# Mutational analysis of a nanobody designed against a Serratia CdiI immunity protein

The target was a CdiI immunity protein domain-containing protein from Serratia.

Target sequence: MKTSELDNLIVVYFGQDYDLINEDGDIAALIAEYIRLATHQQRQALADEIDALLAQDNVESLFNQRFGFTFSPELWGTTVPAFLQQARSAAVKAL

Starting nanobody, numbered sequentially along the chain: QVQLVESGGGLVQAGGSLKVSCAASGRAISRYVMAWFRQAPGKEREFVSGIGYVGITKYADSVKGRFTISRDNTKNTVSLQMDSLKPEDTAVYYCAALRRPSLRPYEPESWDYWGQGTQVTVSS

Structure prediction before any mutation:
């Protein structure tokens, strides 16, 4: 049983009542904190998971099926594709 | 912190309709995922319906097509319209709120805030 790295990023770092992340809630800062603590393998897995999602014509629908009930990039001022591209770019840059 | 109070429960005959409401105070519900759970005598508390940040709704299979969840951010309430009620819908209905992502949102343990419940009884 594996937890995907996208699951880890979202569930651990984007919780508003979760006090391990600073209060600014900046998307870039939250992604950077995950990446800083991730291993090389975790960074690669995150990028691979995001690439698989972005290759789909219906990426927003697929994302919302898994995460959309309890997580909305729109509350953070972004979109599903933009959020995914930002996280992917950060992971790849840190490889 | 948010405080939740349910209302609107009661006795209804099978095939009838009832609406339960959850009034929230202390915080705006627009910042929460909101859900209804229910617990029948001798059974575990189970997920009924939920409504997310951008209006994404979820329903347990047993209530799909019969129940409708809605949110009114102006009145700070969430409601559950229950149509075509069956005796098996008899339960205490609980309002719940969550302000963090979860991969197990159908499990009661994932939810941080709870109301005290309102009894719905469906007679045959």
């Amino acid at each position: 049983m594996k937890t995907s790295e996208l699951d880890n990023l979202i569930v651990v770092y984007f919780g508003q009542d979760y006090d391990l992340i600073n209060e600014d809630g900046d998307i870039a800062a939250l992604i950077a904190e995950y990446i800083r603590l991730a291993t090389h393998q975790q960074r690669q897995a995150l990028a691979d998971e995001i690439d698989a999602l972005l290759a789909q014509d219906n990426v927003e629908s697929l994302f919302n099926q898994r995460f959309g009930f309890t997580f909305s990039p729109e509350l953070w001022g972004t979109t599903v594709p933009a959020f995914l591209q930002q996280a992917r770019s950060a992971a790849v840059k840190a490889l | 912190q948010v405080q939740l109070v349910e209302s609107g429960g009661g006795l209804v005959q099978a095939g009838g309709s009832l609406k339960v409401s959850c009034a929230a105070s202390g915080r705006a519900i627009s910042r929460y995922v909101m859900a209804w759970f229910r617990q029948a005598p001798g059974k575990e508390r189970e997920f009924v319906s939920g409504i997310g940040y951008v209006g994404i709704t979820k329903y347990a299979d047993s209530v799909k097509g019969r129940f409708t969840i809605s949110r009114d951010n102006t009145k700070n309430t969430v409601s559950l319209q229950m149509d075509s009620l069956k005796p098996e819908d008899t339960a205490v209905y609980y309002c719940a709120a969550l302000r963090r992502p979860s991969l197990r949102p159908y499990e009661p343990e994932s939810w941080d805030y709870w109301g005290q419940g309102t009894q719905v009884t469906v007679s045959s």

All structures, and all gains, losses and neutral effects reported here, were computational estimates rather than measurements.

## 1. Y53M/L98R/P101V

In the starting design, the first template, Y53 in CDR2 lay against target T70, F71, S72 and L75. In CDR3, L98 grazed target T70, while P101 rested on target I10, V11, F14 and F71. Together, the mutations pushed predicted binding sharply downward. No reliable complex emerged. Charge at position 98 or loss of the rigid proline may have disturbed CDR3.

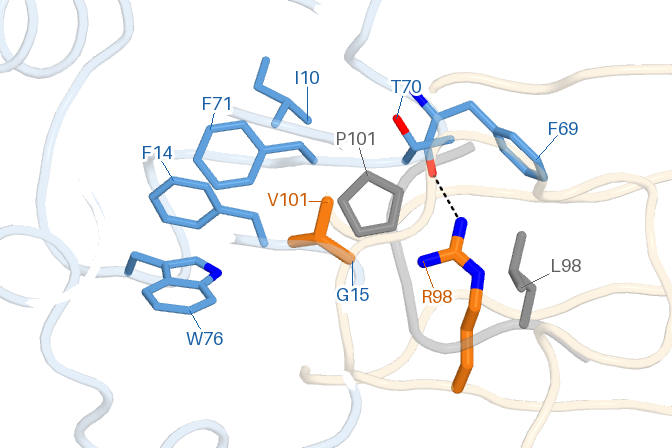
P101V and L98R near target I10, F14, T70 and F71, with old side chains gray, new ones orange and target residues blue. Only one of the repeated predictions is pictured each time, with dashes for its possible hydrogen bonds; the description keeps to bonds found in a majority of the models.

## 2. V33L/R99N/P101E

V33 in CDR1 touched target F69 and T70, R99 in CDR3 met target Q16, and P101 occupied its hydrophobic patch. The computed effect was strongly unfavorable, and the binding mode was unresolved. Glutamate would be costly to bury among nonpolar side chains, although the other mutations could also have contributed.

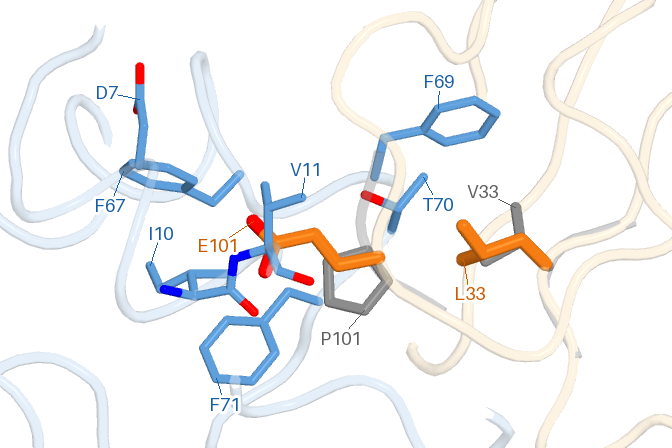
P101E and V33L, overlaid on the template pose, near target I10, V11, F69 and F71.

## 3. I51L/I56F/Y113L

In CDR2, I51 brushed target F69 and I56 leaned on target G68, whereas Y113 in CDR3 had no persistent contact. With these mutations installed, the nanobody was predicted to be a roughly equivalent binder, and the template was kept. F56 reached both target G68 and F69, while L51 and L113 behaved like their predecessors. Binder Y106 also met target F69, but the added contact brought no evident benefit.

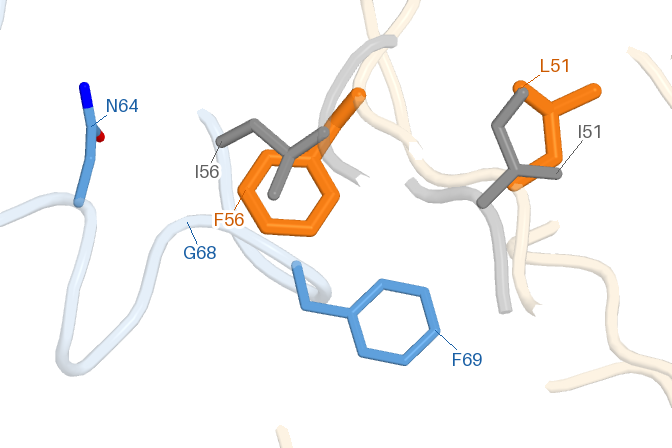
I56F and I51L beside target N64, G68 and F69.

## 4. Y53R/I56Y/K58E

This variant altered CDR2, where Y53 covered target T70 to S72 and L75, I56 touched target G68, and K58 lay on target F69. Its modelled association was about on par with the template's, and it was not adopted. R53 retained only target L75, while binder V54 gained target S72 and L75. Y56 and E58 kept the earlier contacts, suggesting that neither the ring at 53 nor positive charge at 58 was essential.

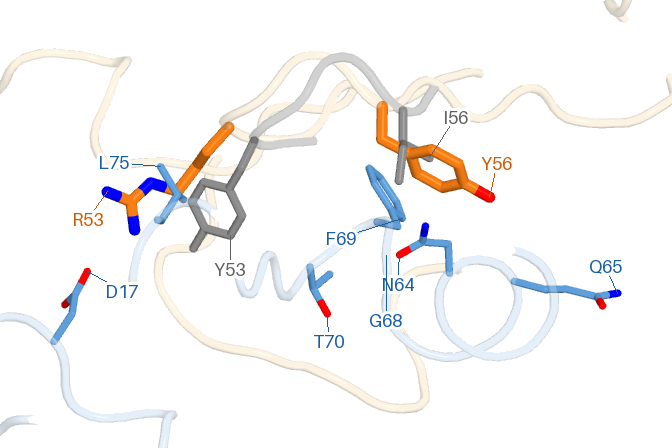
Y53R and I56Y with target G68, F69, T70 and L75.

## 5. G52K/Y53R/P101L

G52 in CDR2 was marginally in touch with target F69, Y53 spanned target T70 to S72 and L75, and P101 sat against target I10, V11, F14 and F71. Binding was expected to decrease steeply, and no dependable pose was found. Since variant 4 had tolerated Y53R, crowding by lysine at 52 or leucine at 101 was the likelier cause.

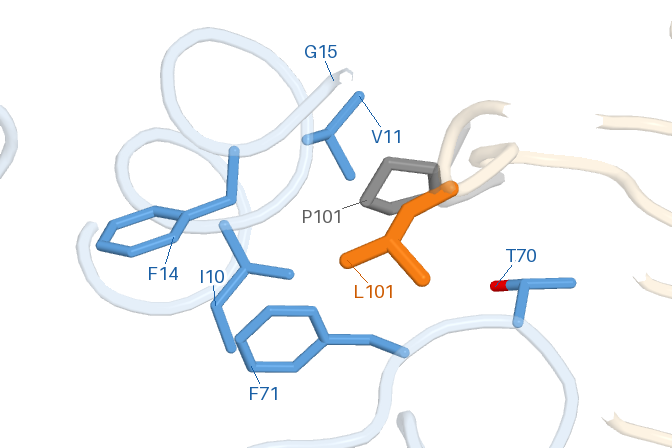
P101L, superposed on the template pose, among target I10, V11, F14 and F71.

## 6. Y53R/V54T/K58R

Beside Y53 and its patch around target S72, V54 skimmed target S72 and E74, and K58 rested on target F69. The combination improved predicted affinity and became the template. R53 and T54 both contacted target L75. R58 kept target F69 and hydrogen-bonded to the backbone of target N64 and Q65, while binder Y106 and W111 joined it around F69. Arginine's guanidinium group suits exposed backbone carbonyls and offered a plausible explanation, though no mutation was isolated.

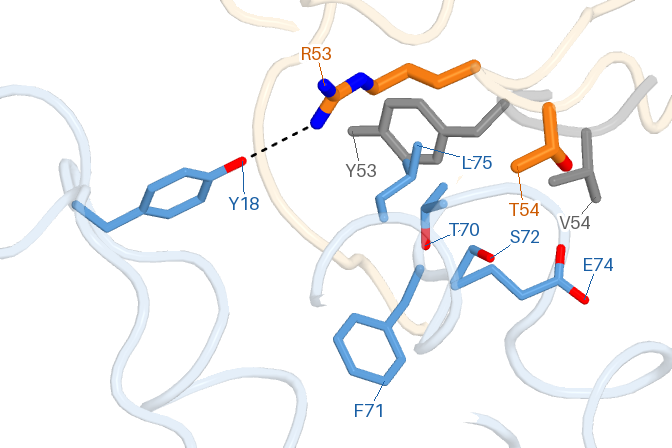
Y53R and V54T near target S72, E74 and L75.

## 7. R53E/S102A/L103Y

R53 touched target L75. In CDR3, the backbone of S102 hydrogen-bonded to target T70, and L103 lay on target D7 and V11. The mutations drove predicted binding downward. These contacts all survived, including the backbone bond, which needed no serine hydroxyl, and Y103 added a hydrogen bond to target N8. The contacts therefore did not explain the loss, although E53 may have been repelled by nearby target E74.

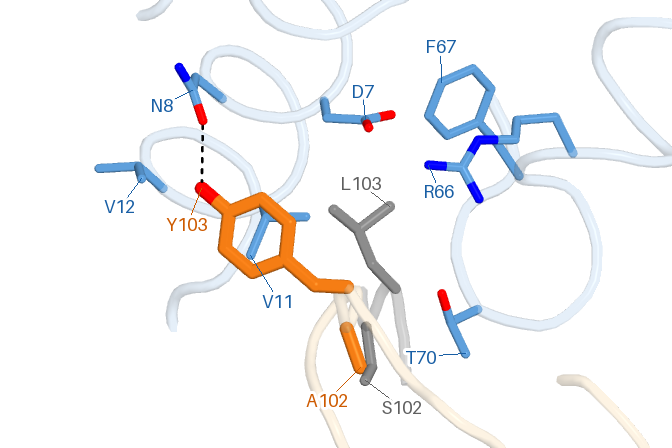
L103Y and S102A with target D7, N8, V11 and T70.

## 8. G52L/I56V/P101I

G52 grazed target F69, I56 touched target G68, and P101 contacted target I10, V11, F14, G15 and F71. The modelled effect on binding was unfavorable. I101 preserved the proline's contacts and added target T70, and L52 settled against target F69. However, V56 lost target G68, and R58 lost its bonds to target N64 and Q65. Added bulk at 52 may have displaced CDR2.

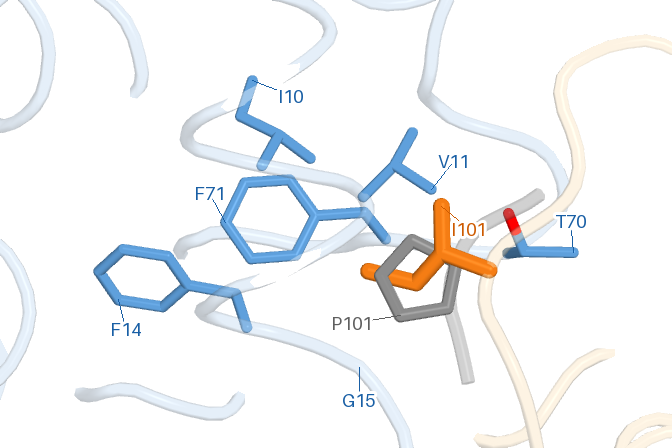
P101I among target I10, V11, F14, G15, T70 and F71.

## 9. G52L/P101G/Y106L

G52 lay at the edge of target F69, Y106 in CDR3 leaned on the same ring, and P101 covered the patch around target F14. The resulting nanobody was predicted to be a much inferior binder, with no credible pose. G52L had permitted a pose in variant 8, pointing toward the CDR3 mutations. Glycine at 101 would remove both nonpolar surface and backbone restraint.

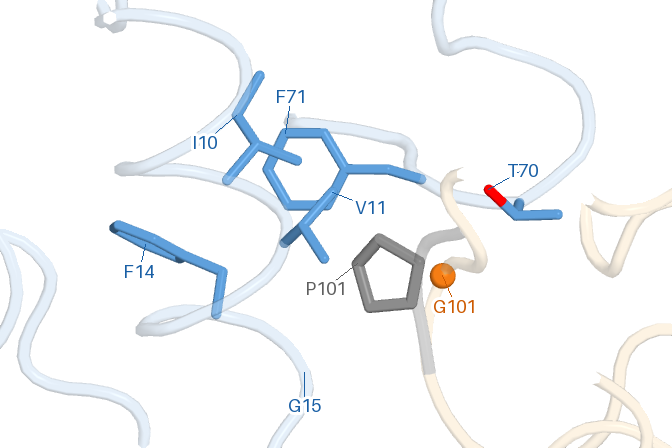
P101G, placed on the template pose, facing target I10, V11, F14 and F71.

## 10. R31Y/G50F/R99V

In the template, R31 in CDR1 and R99 both formed salt bridges with target D19, and G50 in CDR2 lightly touched target F69. Association was computed to be heavily disfavored, and the nanobody could not be placed reliably. The mutations removed both charged partners of target D19 and put a ring where there had been no side chain; either change could have been responsible.

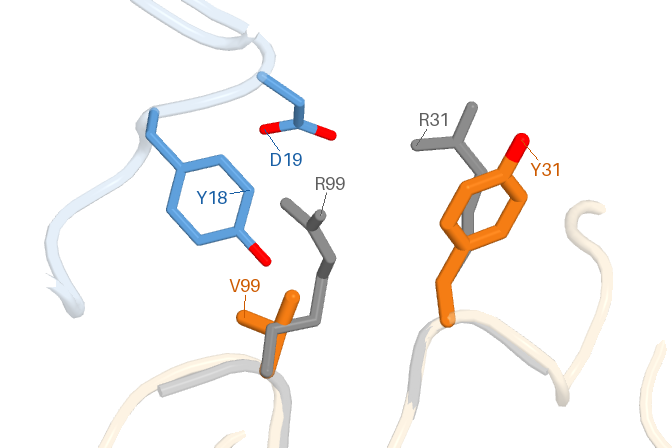
R99V and R31Y, overlaid on the template pose, beside target Y18 and D19.

## 11. T54H/P105V/Y106L

T54 contacted target L75, while the CDR3 neighbors P105 and Y106 both met target F69. Binding was expected to fall far below that of the template. H54 touched target S72 instead, and V105 stayed on F69. L106 and framework residue F47 both lost that ring, and R58 lost its bond to target N64. Looser enclosure of target F69 was a plausible cause.

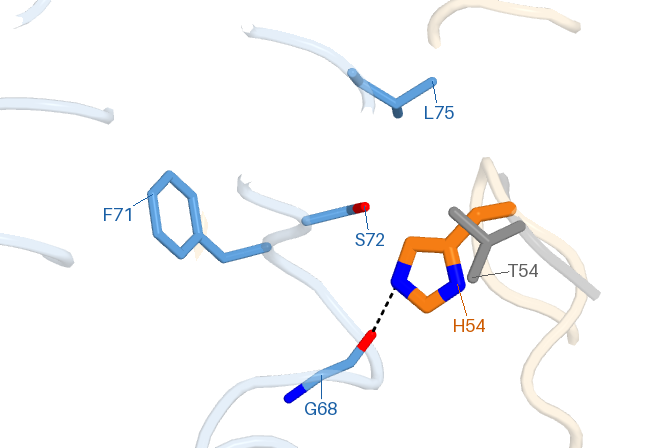
T54H near target G68, F71, S72 and L75.

## 12. V33F/I56V/L98G

V33 sat against target F69 and T70, I56 against target G68, and L98 at the margin of target T70. These mutations greatly weakened predicted affinity and left the complex undefined. Phenylalanine may have been too large for position 33, as leucine may have been in variant 2, and glycine could have loosened the base of CDR3.

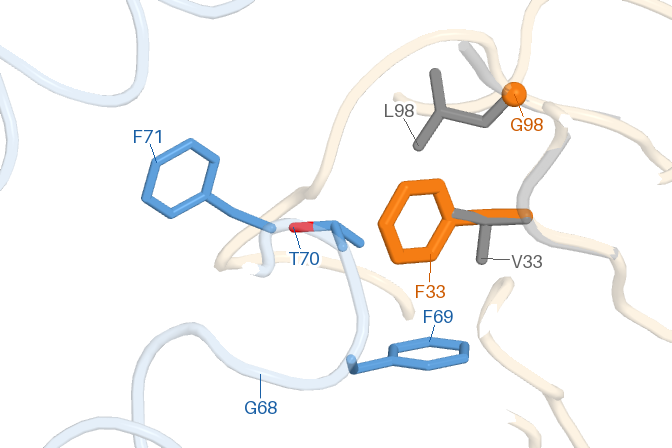
V33F and L98G, superposed on the template pose, with target G68, F69, T70 and F71.

## 13. R27G/R53L/R100V

R27 in CDR1 made no lasting contact, R53 touched target L75, and R100 in CDR3 touched target G15. The substitutions sent predicted binding steeply downward. L53 kept target L75, V100 reached target G15 and Q16, and T54 lost L75. Such modest changes hardly accounted for the decline. Removing three arginines may instead have reduced attraction to this acidic target.

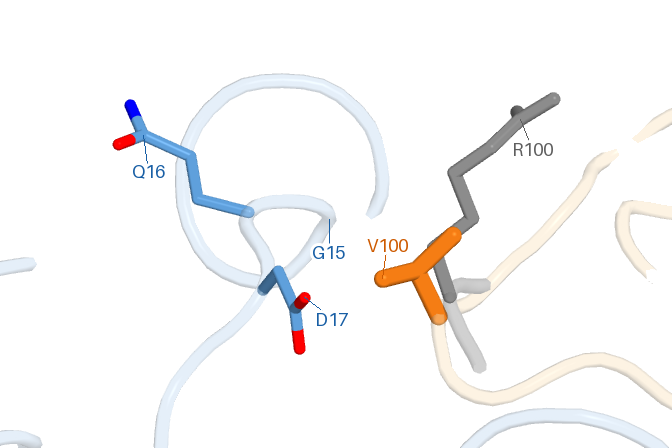
R100V beside target G15, Q16 and D17.

## 14. I51R/R53V/L103F

I51 brushed target F69, R53 lay on target L75, and L103 met target D7 and V11. The computed effect was highly unfavorable. Nevertheless, V53 contacted target T70 to S72 and L75 and formed a backbone hydrogen bond with F69, while F103 added target F67. T54 shifted to target G68, R58 lost target N64, and Y106 lost target F69. Arginine at 51, normally an inward-facing position, may have distorted CDR2.

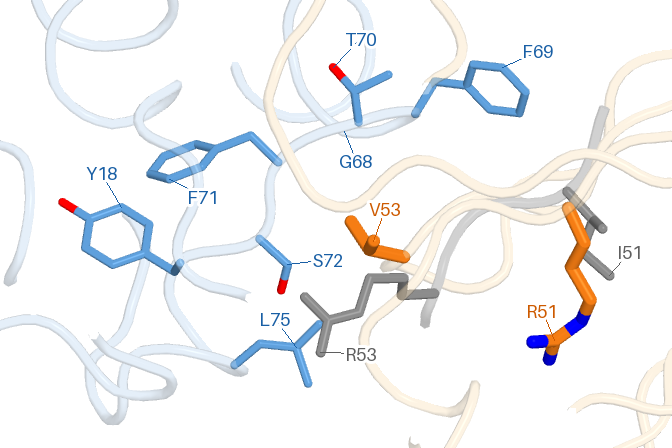
R53V and I51R with target F69, T70, F71, S72 and L75.

## 15. R58I/L98P/R100K

R58 bonded to the backbone of target N64 and Q65 and lay on F69, L98 grazed target T70, and R100 touched target G15. With these replaced, the nanobody was modelled as a far poorer binder, lacking a trustworthy pose. Isoleucine could not supply the hydrogen bonds, but earlier designs had docked without them, so distortion of CDR3 by proline at 98 was also suspect.

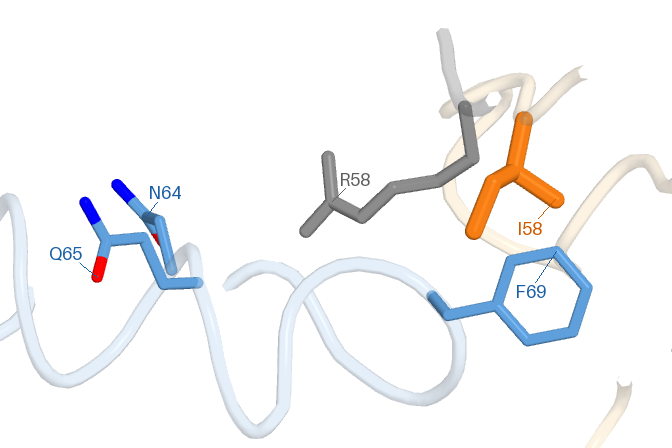
R58I near target N64, Q65 and F69.

## 16. G50T/R53K/L103F

G50 bordered target F69, R53 contacted target L75, and L103 rested on target D7 and V11. Predicted association was strongly disfavored relative to the template, and no convincing complex formed. R53K conserved charge, and L103F had allowed a pose in variant 14. As in variant 10, a side chain at 50 may have taken space needed by target F69.

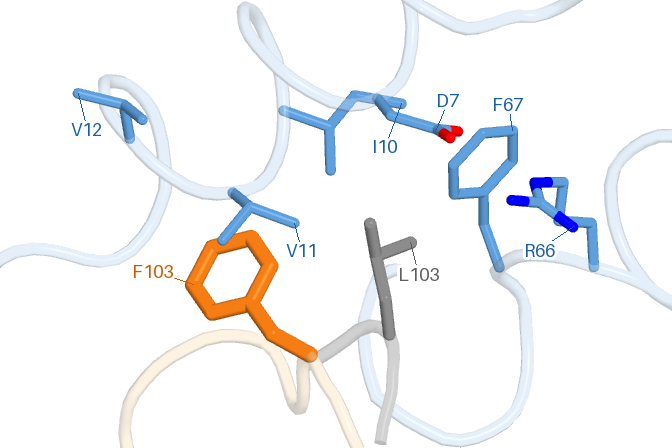
L103F, laid over the template pose, near target D7, V11, R66 and F67.

## 17. R53H/P101V/L103M

R53 touched target L75, while P101 and L103 covered the adjoining surfaces around target F14 and V11. Binding was expected to decrease relative to the template. H53 added target Y18 and S72, and M103 exchanged target D7 for R66 and F67. V101 lost target F14, and R100 lost target G15. Like isoleucine, valine could occupy the proline's site but perhaps supported the loop less well.

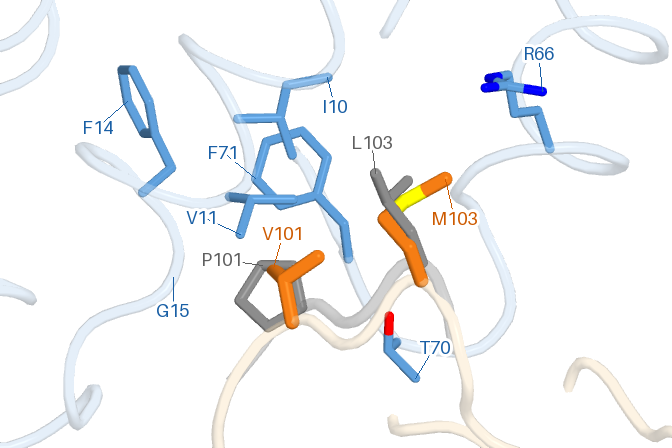
P101V and L103M with target I10, V11, F14, R66 and F71.

## 18. R53M/I56V/P101W

R53 and I56 contacted target L75 and G68, respectively, and P101 nestled between target I10, V11, F14, G15 and F71. The mutations severely weakened modelled affinity, and the pose was indeterminate. Tryptophan was probably too large for a site that had yielded poses only with proline, valine or isoleucine.

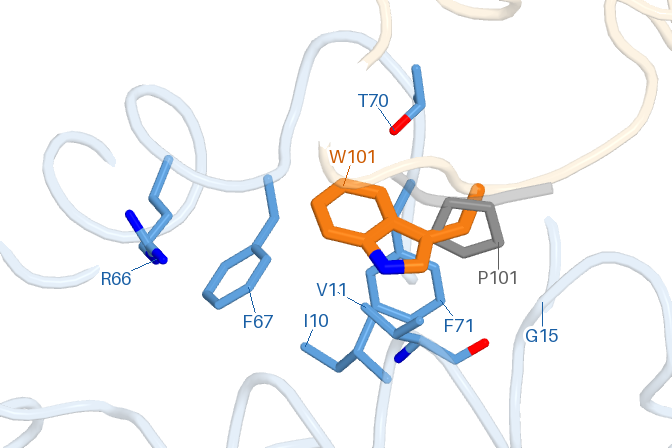
P101W, overlaid on the template pose, among target I10, V11, F67 and F71.

## 19. A28P/R31W/P105T

In CDR1, A28 had no stable contact and R31 formed a salt bridge with target D19, while P105 in CDR3 touched target F69. These mutations pushed predicted binding upward and were retained. Neither P28 nor W31 contacted the target steadily, so the R31 salt bridge was evidently dispensable. T105 kept target F69, Y106 lost it, and L103 gained target R66. The contacts did not clearly explain the gain, which may have reflected altered loop conformations.

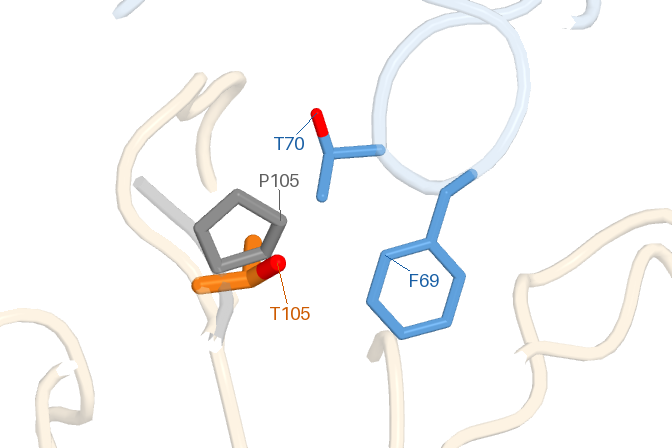
P105T beside target F69 and T70.

## Requirements of the target surface

Variant 19 was the best design overall, carrying A28P/R31W/Y53R/V54T/K58R/P105T. It was predicted to bind far better than the starting nanobody, although its modelled interface was only moderately certain.

Final sequence: QVQLVESGGGLVQAGGSLKVSCAASGRPISWYVMAWFRQAPGKEREFVSGIGRTGITRYADSVKGRFTISRDNTKNTVSLQMDSLKPEDTAVYYCAALRRPSLRTYEPESWDYWGQGTQVTVSS

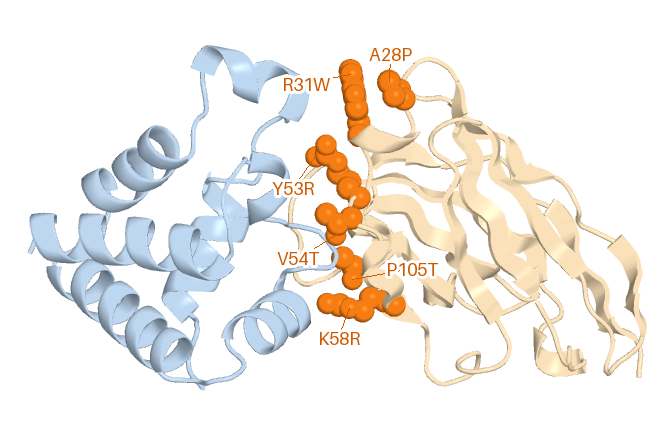
The final complex, with the target pale blue, the nanobody pale orange and side chains that differ from the start shown as orange spheres.

Because mutations were always combined, preferences at single positions remained inferences. The predictions favored enclosing target F69 with binder V33, F47, R58, T105 and W111, while keeping glycine at binder positions 50 and 52. In CDR3, they favored a compact, rigid proline at 101 against target I10, F14, G15 and F71, a backbone hydrogen bond from 102 to target T70, and leucine at 103 against target D7, V11, R66 and F67.

Around this core, the models favored arginine at binder position 58 for the backbone of target Q65, at 99 for target Y18 and D19, and at 100 beside target G15. Binder R53 and T54 suited the edge near target L75, and position 56 tolerated isoleucine or an aromatic ring over target G68.

The predictions argued against replacing binder P101, L98 or L103, enlarging positions 33, 50 or 52, and removing several arginines at once. Additional contacts alone were a poor guide, since several variants that gained them lost predicted affinity.